# Shaping a nanobody against a Sphingomonadaceae monooxygenase

We started with a 114-residue nanobody seated against strands, a loop and helices of its target, an antibiotic biosynthesis monooxygenase from Sphingomonadaceae. Every structure and effect you will meet here was computed, with designs judged at their predicted interfaces, and nothing was measured.

Target, possibly a single domain: MISLMSVHTVAPGREEEYVAIQRMLWAKTWELEPETVRYEHYRATKPGQFVSILTFKDLAAFLEHQIADYHDDVAWDGLFIEHELQWIDPIPGAHTLAQSEIPPLPADIDEKRKVYADMLPSERPQWWGPILAHKEALA

Starting nanobody: QVQLVESGGGLVQVGGSLRLSCVVSGSTSGPLSLGWYRQAPGKRREMVADIFFRGFLNYAGSVKGRFTISRDNAKKTSYLQMNNVKPEDTGVYYCRLQQFGSYWGQGTQVTVSS

The predicted pose of the binder on its target:
């Protein structure tokens, strides 16, 4: 599994445009990408702030999503006043999804996919280690 | 671990030009999603220019056509070219890395003399 959380703060007056984009991306993703596990968009309480939760079965599914050409037609210019993306991992014992795994890149990976593979860290954050070890010991 | 260091700030005359640099150090990967923000005295920090992971550009309306953001991924560096500066461009300019959470530099002062 590979899970990400995005937080977008949209420019004042452009919220409906953002929602239209997110509805299109949602529809295309679920229609075209069967390895999608979670792909949901939320409005937050802060004005103009939106949150999305994305989960893909594996690295290949994540990369297929990133290279999908329906992203190329989206007018992103001037839409955000702030944005952030994080890799997130299920907490052992407090989630139904499997832990995130990012295998080594295939030796024959093409350049387009390779660029997007670099959106993910090659290693788990060190501070996650005690949490994972504790859960495994309890299981 | 990840550190951002801005440089190139200083005093510039109205209508002049200045180039800011932001060097990212520490463990990072691939193309950098980088932004420049500024804070004038007594005001909130505001976005100035942004370059997303996918490479598309985003500018505040107040700087569009005058400022240019760019990046050199091999050098882990972002640049902000400031042209035709105005008094309202005075402030502390911060670099931000928008991957894996959010990281900020210490800021560099730009002062536009009238």
């Amino acid at each position: 599994m590979i899970s990400l959380m995005s937080v977008h703060t949209v420019a004042p007056g452009r919220e409906e445009e953002y929602v239209a984009i997110q509805r299109m991306l949602w529809a295309k993703t679920w229609e075209l990408e069967p390895e999608t596990v979670r792909y949901e968009h939320y409005r937050a309480t802060k004005p103009g702030q939106f949150v999305s939760i994305l989960t893909f079965k594996d690295l290949a599914a994540f990369l297929e999503h990133q290279i999908a050409d329906y992203h190329d037609d989206v007018a992103w210019d001037g839409l955000f006043i702030e944005h952030e993306l994080q890799w997130i991992d299920p907490i052992p014992g407090a989630h139904t999804l499997a832990q995130s795994e990012i295998p080594p890149l295939p030796a024959d990976i093409d350049e387009k996919r390779k660029v997007y593979a670099d959106m993910l860290p090659s290693e788990r954050p060190q501070w996650w280690g005690p949490i994972l070890a504790h859960k495994e010991a309890l299981a | 671990q990840v550190q951002l260091v801005e440089s190139g700030g200083g005093l510039v005359q109205v209508g002049g030009s200045l180039r800011l640099s932001c060097v990212v150090s520490g463990s990072t990967s691939g193309p950098l999603s980088l932004g420049w923000y500024r804070q004038a005295p007594g005001k909130r920090r505001e976005m100035v220019a942004d370059i997303f992971f996918r490479g598309f550009l985003n500018y505040a309306g107040s700087v569009k056509g005058r400022f240019t953001i760019s990046r050199d991924n091999a050098k882990k560096t972002s640049y902000l070219q400031m042209n035709n500066v105005k008094p309202e461009d005075t402030g502390v300019y911060y670099c931000r890395l928008q991957q894996f959470g959010s990281y900020w530099g210490q800021g560099t002062q730009v002062t536009v003399s009238s």

Numbering runs sequentially along each chain, and substitutions are always the binder's. CDR1 touched the target's helical V115. CDR2 reached from the target's W76–F80 loop across H83 to the helix around Y116, while CDR3 followed the target's E82–L85 strand and rested on M119–P121.

## F56->S

In CDR2, F56 lay against target W76. For the F56->S variant, predicted affinity rose relative to the starting design, making it the running best.

Serine only grazed W76, but binder L57 gained a backbone hydrogen bond with target D77, and binder T28 one to target D118's backbone. Perhaps shedding the ring let the main chains approach.

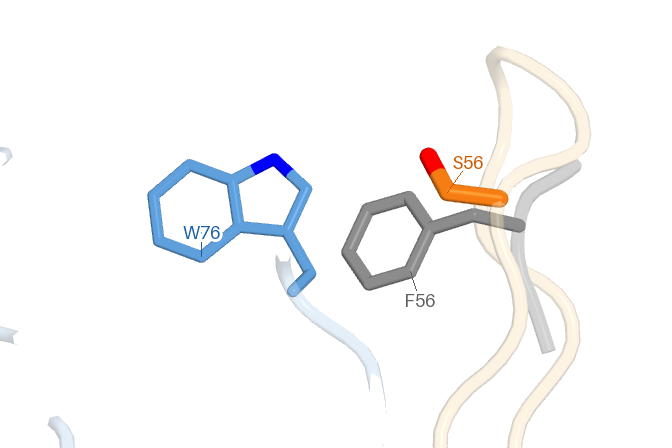
F56->S beside target W76, with the old side chain gray, the new orange and target residues blue. The close-ups each come from a single predicted structure, whose polar contacts are dashed; the discussion ignores those that don't recur across predictions.

## F53->H + Q98->E + F100->H + S102->R

F53 contacted target V115, Y116 and M119, Q98 skimmed H83–L85, F100 nestled among L4, L85, W87 and M119–P121, and S102 hydrogen-bonded to E84. Judged against the running best, this candidate conferred greatly diminished predicted binding.

No reliable pose emerged. Histidines may have been too polar for those greasy patches, though no substitution was isolated.

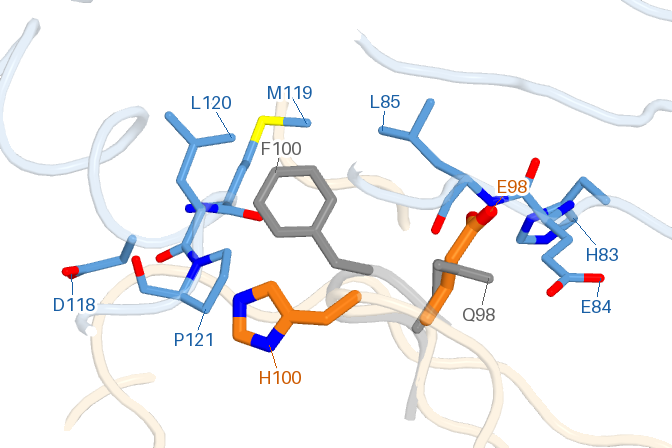
F100->H and Q98->E with target H83–L85 and D118–P121.

## F52->M + F53->G + Q99->R + G101->Q

F52 leaned on target W76, F80 and H83, and F53 on the helix around Y116. Q99 brushed target M119, and G101 paired backbones with L85. The expected effect on affinity was strongly detrimental.

Without a dependable pose, we could only suspect the loss of nonpolar surface.

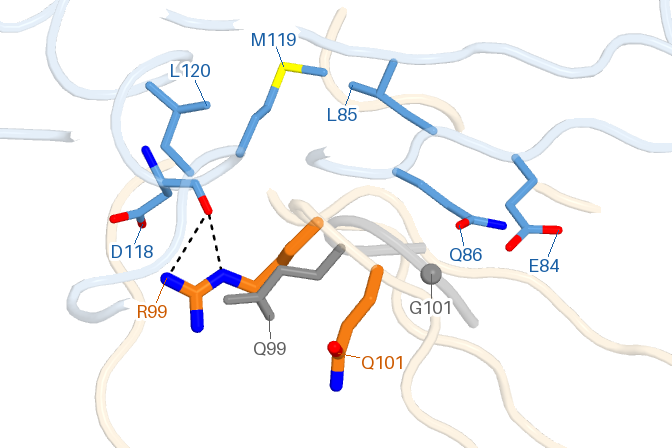
Q99->R and G101->Q with target E84–Q86 and D118–L120.

## F100->L

Next came F100 alone, in CDR3, amid target L4, L85, W87 and M119–P121. For this variant, predicted affinity stayed about level, and the running best stood.

Leucine met target Q86, W87, L120 and P121, while binder R96 and S102 lost their bonds to target E84. Apparently an aromatic ring was not essential here.

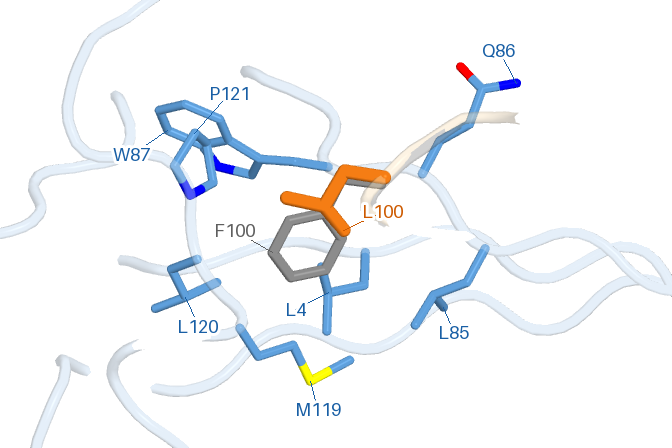
F100->L among target L4, L85–W87 and M119–P121.

## T28->K + S29->N + N58->Y + F100->V

T28 and S29 hydrogen-bonded to target D118, N58 bonded to the G78–F80 backbone, and F100 occupied its hydrophobic patch. Against the running best, these substitutions greatly diminished modelled binding.

The complex had no trustworthy arrangement. One possibility is that tyrosine could not reproduce asparagine's compact hydrogen bonding.

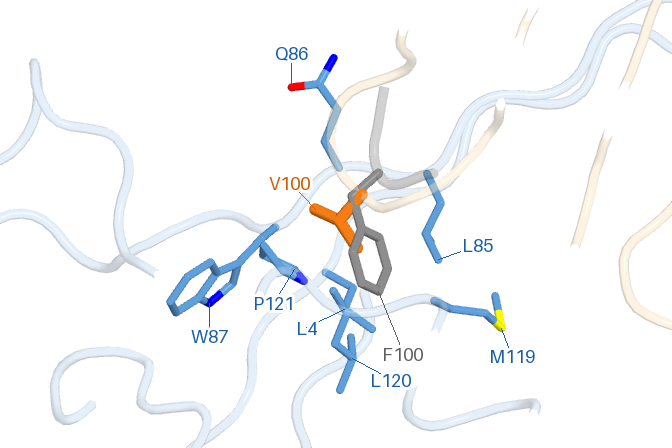
F100->V among target L4, L85–W87 and M119–P121.

## S29->Q + D50->Q + R54->Y + Y59->L

All these residues made hydrogen bonds to the target: S29 to D118, D50 to H83, R54 to Y116 and Q66's backbone, and Y59, through its backbone, to D77. The predicted effect was severely detrimental.

Placement became uncertain, plausibly because so many polar partners changed together.

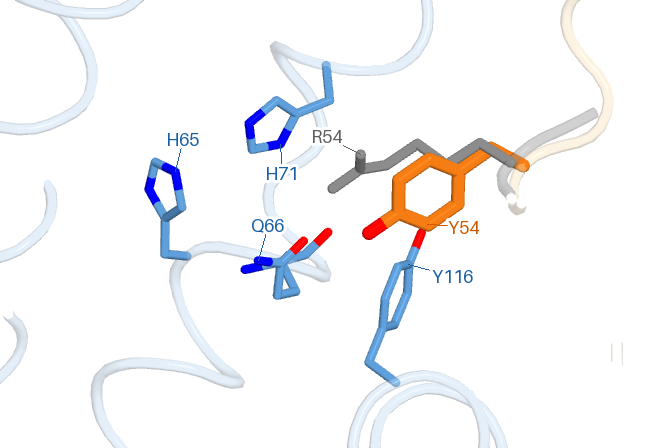
R54->Y, laid onto the earlier design's pose, with target H65, Q66, H71 and Y116.

## P31->A + F52->M + F53->G + G101->Q

P31 touched target V115, F52 covered W76, F80 and H83, F53 met the helix, and G101 paired with L85's backbone. Predicted affinity fell far below the running best.

Alanine kept V115, and methionine kept F80 and H83. But G53 made no lasting contact, Q101 merely grazed L85, and hydrogen bonds to target D118 and D77 disappeared. Stripping away the side chain at 53 probably contributed.

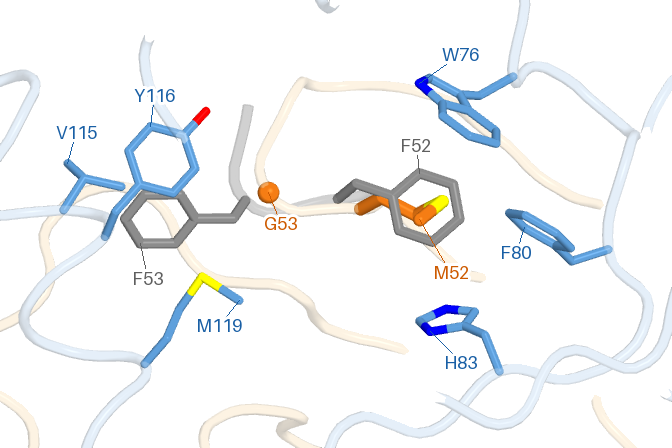
F52->M and F53->G with target W76, F80, H83, V115, Y116 and M119.

## F100->R

Here we returned to F100 and its nonpolar target neighbours, including L85, W87 and M119. Judged against the running best, F100->R conferred diminished predicted binding.

Arginine formed a salt bridge with target D118 but kept only P121 of the old packing, and binder G101 lost its backbone bond with target L85. The charge pair seemingly could not repay the lost hydrophobic contact, much of which leucine had preserved.

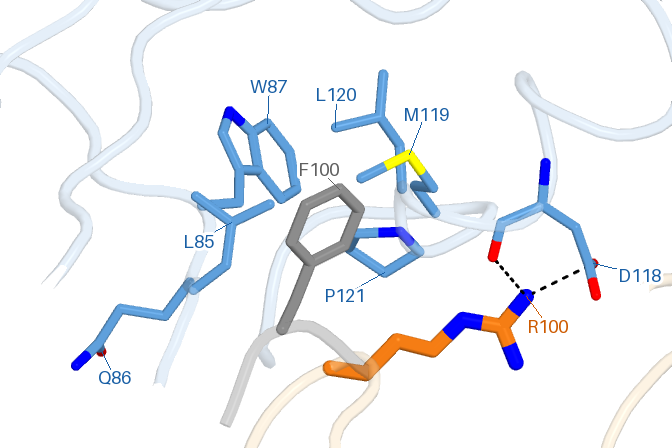
F100->R with target L85–W87 and D118–P121.

## S29->E + S56->D + L57->F + S102->H

S29 bonded to target D118, S56 skimmed W76, L57 paired backbones with D77, and S102 bonded to E84. The expected effect on affinity was highly detrimental.

No convincing pose resulted. New acids near the target's D118 and D77 may have been repelled.

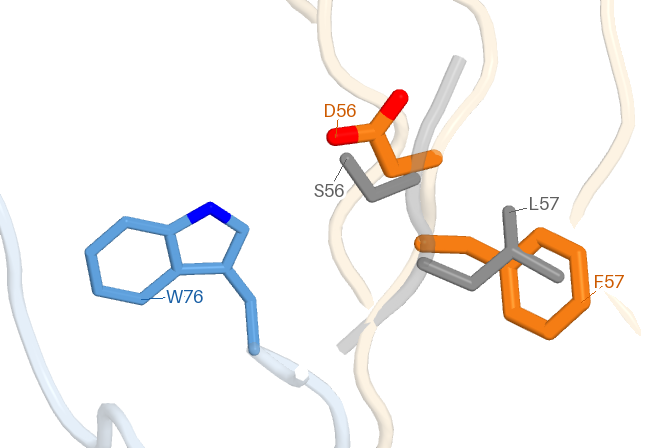
L57->F and S56->D, laid onto the earlier design's pose, beside target W76.

## F52->L + L57->M + N58->D + R96->K

F52 contacted target W76, F80 and H83, L57 and N58 held the D77–F80 backbone, and R96 engaged H83 and salt-bridged E84. For this candidate, modelled affinity dropped steeply.

Its pose was unresolved. The swaps looked conservative, but aspartate lacks asparagine's hydrogen-bond donor and lysine lacks arginine's broad tip, and either could have mattered.

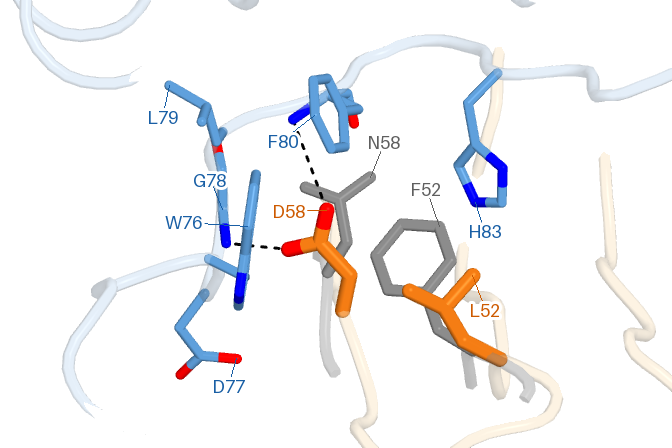
N58->D and F52->L with target W76–F80 and H83.

## T28->S + S29->F + P31->G + G101->Q

In CDR1, T28 and S29 bonded to target D118 and P31 rested on V115. In CDR3, G101 paired with target L85. Against the running best, the set conferred greatly improved predicted binding, and it was carried forward.

S28 and the backbone of binder G30 bonded to target D118, G31 paired backbones with V115, and binder L32 gained packing on target L85 and M119. F29 and Q101 scarcely touched the target. Replacing proline frees a backbone NH and adds flexibility, which may have reseated CDR1, although the credit belongs to the set.

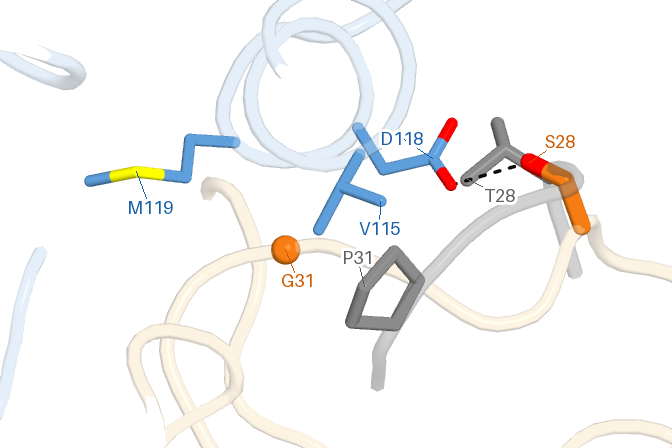
P31->G and T28->S with target V115, D118 and M119, the old binder laid onto the new pose.

## S28->R + F29->H + L57->I + S102->G

S28 bonded to target D118 and F29 brushed it, while L57 held D77's backbone and S102 bonded to E84. The predicted effect was strongly detrimental.

We had no reliable pose to explain it. Offering arginine to the target's D118 was evidently not enough in this combination.

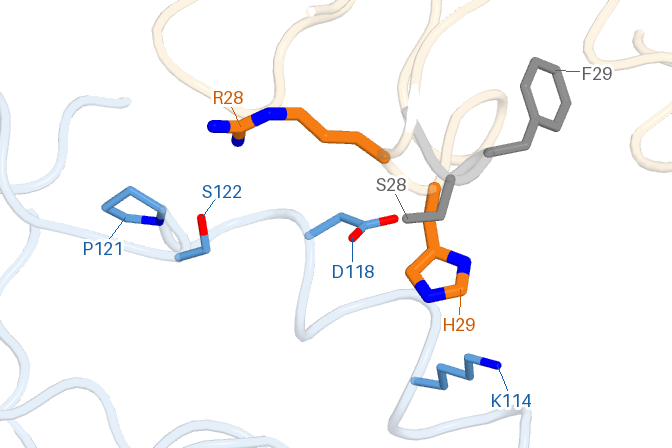
S28->R and F29->H, laid onto the earlier design's pose, with target K114, D118, P121 and S122.

## S33->G + D50->T + F53->L + S102->P

S33 grazed target H83, D50 hydrogen-bonded to it, F53 touched V115, and S102 bonded to E84. Expected affinity fell sharply relative to the running best.

The placement was doubtful. Losing D50's carboxylate, or kinking CDR3 with proline, might have been responsible.

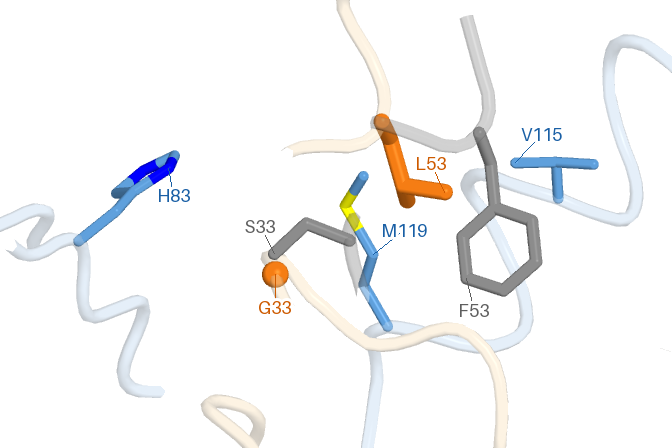
F53->L and S33->G with target H83, V115 and M119.

## L32->F + L57->F + Y59->D + R96->M

L32 sat against target L85 and M119, the backbones of L57 and Y59 bonded to D77, and R96 held H83 and E84. Judged against the running best, this candidate greatly diminished predicted binding.

F32 met target H83 and M119, and F57 still bonded to D77. However, D59 and M96 had no persistent contacts, and binder S102 released target E84. Leaving that acid without these partners was a likely cost.

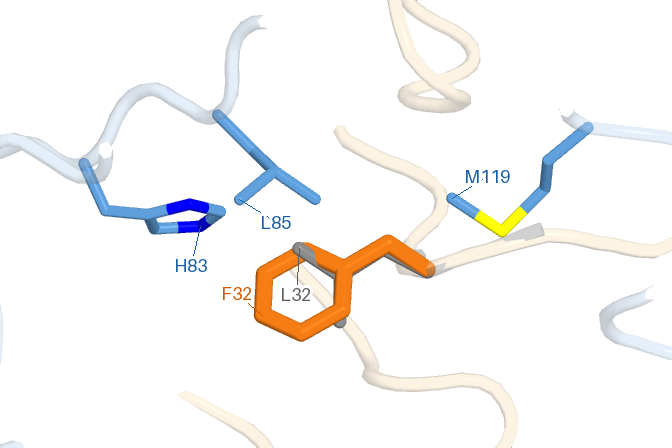
L32->F with target H83, L85 and M119.

## F29->M + F52->R + F53->S + Q101->L

F29 and Q101 lightly touched target D118 and L85 respectively, F52 lay on F80 and H83, and F53 on V115. The modelled effect was severely detrimental.

No credible pose remained, perhaps because polar side chains faced largely nonpolar surfaces.

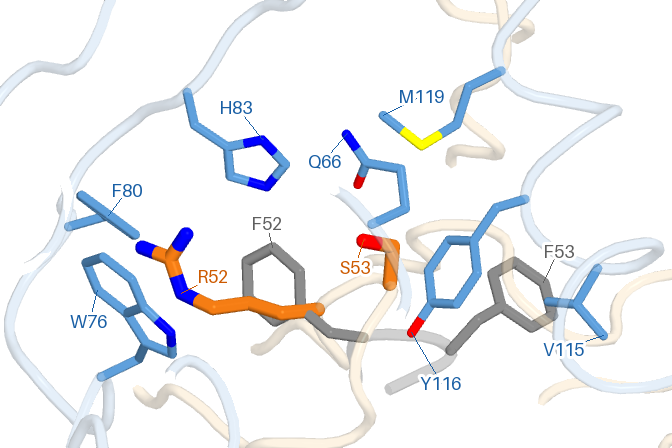
F52->R and F53->S, laid onto the earlier design's pose, with target residues including F80, H83 and V115.

## F29->L + G31->L + L57->Y + S102->V

F29 skimmed target D118, G31 and L57 paired backbones with V115 and D77 respectively, and S102 bonded to E84. For this variant, predicted affinity fell a long way.

L29 packed against target A117 and D118, and Y57 added a backbone bond with G78. But L31 lost the V115 pairing, binder S28 lost its D118 bond, and V102 only leaned on E84. Bulk at 31 may have displaced CDR1.

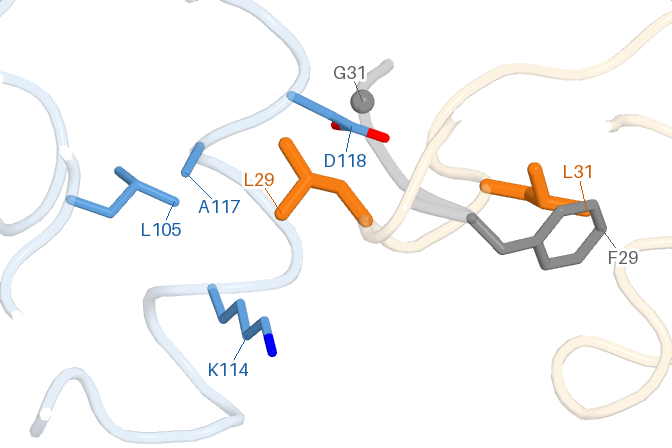
G31->L and F29->L with target L105, K114, A117 and D118, the old binder laid onto the new pose.

## L32->H + F52->M + Q99->G + F100->L

L32 contacted target L85 and M119, F52 met F80 and H83, and Q99 touched D118. F100 rested on target L120 and P121, pairing backbones with W87 and M119. Against the running best, these substitutions conferred improved predicted binding and were kept.

H32 lay against target D118, M52 added W76, and G99 only brushed L85 and M119. L100 retained its backbone bonds and packed among target L4, L85, W87, M119 and L120, though CDR1 lost backbone bonds to V115 and D118. Since F100->L alone had been neutral earlier, its neighbours may have helped it settle.

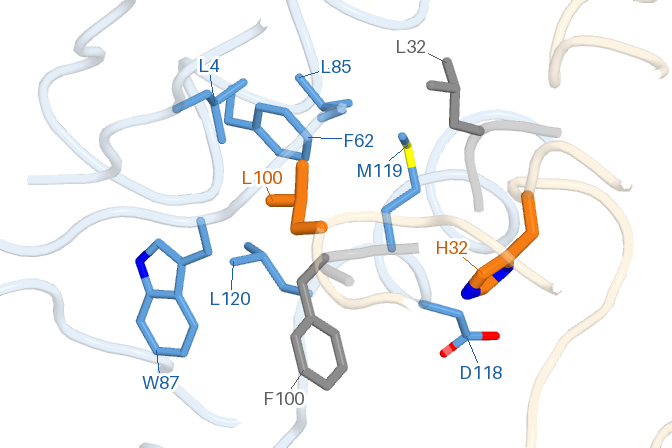
F100->L and L32->H with target L4, F62, L85, W87 and D118–L120.

## What this target wants

That candidate was the overall best, with a confidently modelled interface and far stronger predicted binding than the start.

Final nanobody: QVQLVESGGGLVQVGGSLRLSCVVSGSSFGGHSLGWYRQAPGKRREMVADIMFRGSLNYAGSVKGRFTISRDNAKKTSYLQMNNVKPEDTGVYYCRLQGLQSYWGQGTQVTVSS

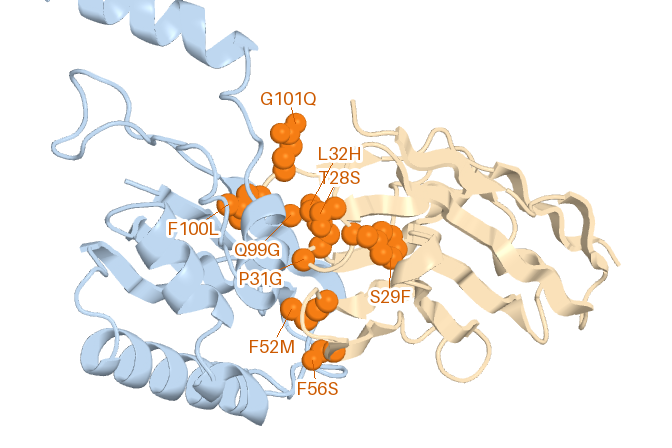
The final complex, target pale blue and binder pale orange, with side chains differing from the start as orange spheres.

The predictions favored a sizeable hydrophobic side chain, leucine or phenylalanine, at binder position 100, beside target L85, W87 and M119. They also favored methionine or phenylalanine at 52, over target F80 and H83, and keeping F53 against the helix. Serine did better than phenylalanine at 56. The CDR1 favored against the helix combined S28, bonded to target D118, with glycine at 31.

Polar binder residues carried much of the rest: D50 and Q98 at target H83, R54 at Q66 and H71, N58 along the G78–F80 backbone, and R96 between E82 and E84. Candidates replacing these fared badly, though always with other substitutions present. The predictions argued most directly against arginine at 100 and, more tentatively, against shrinking 53, enlarging 31, placing acids near the target's aspartates, or removing the partners of its E84.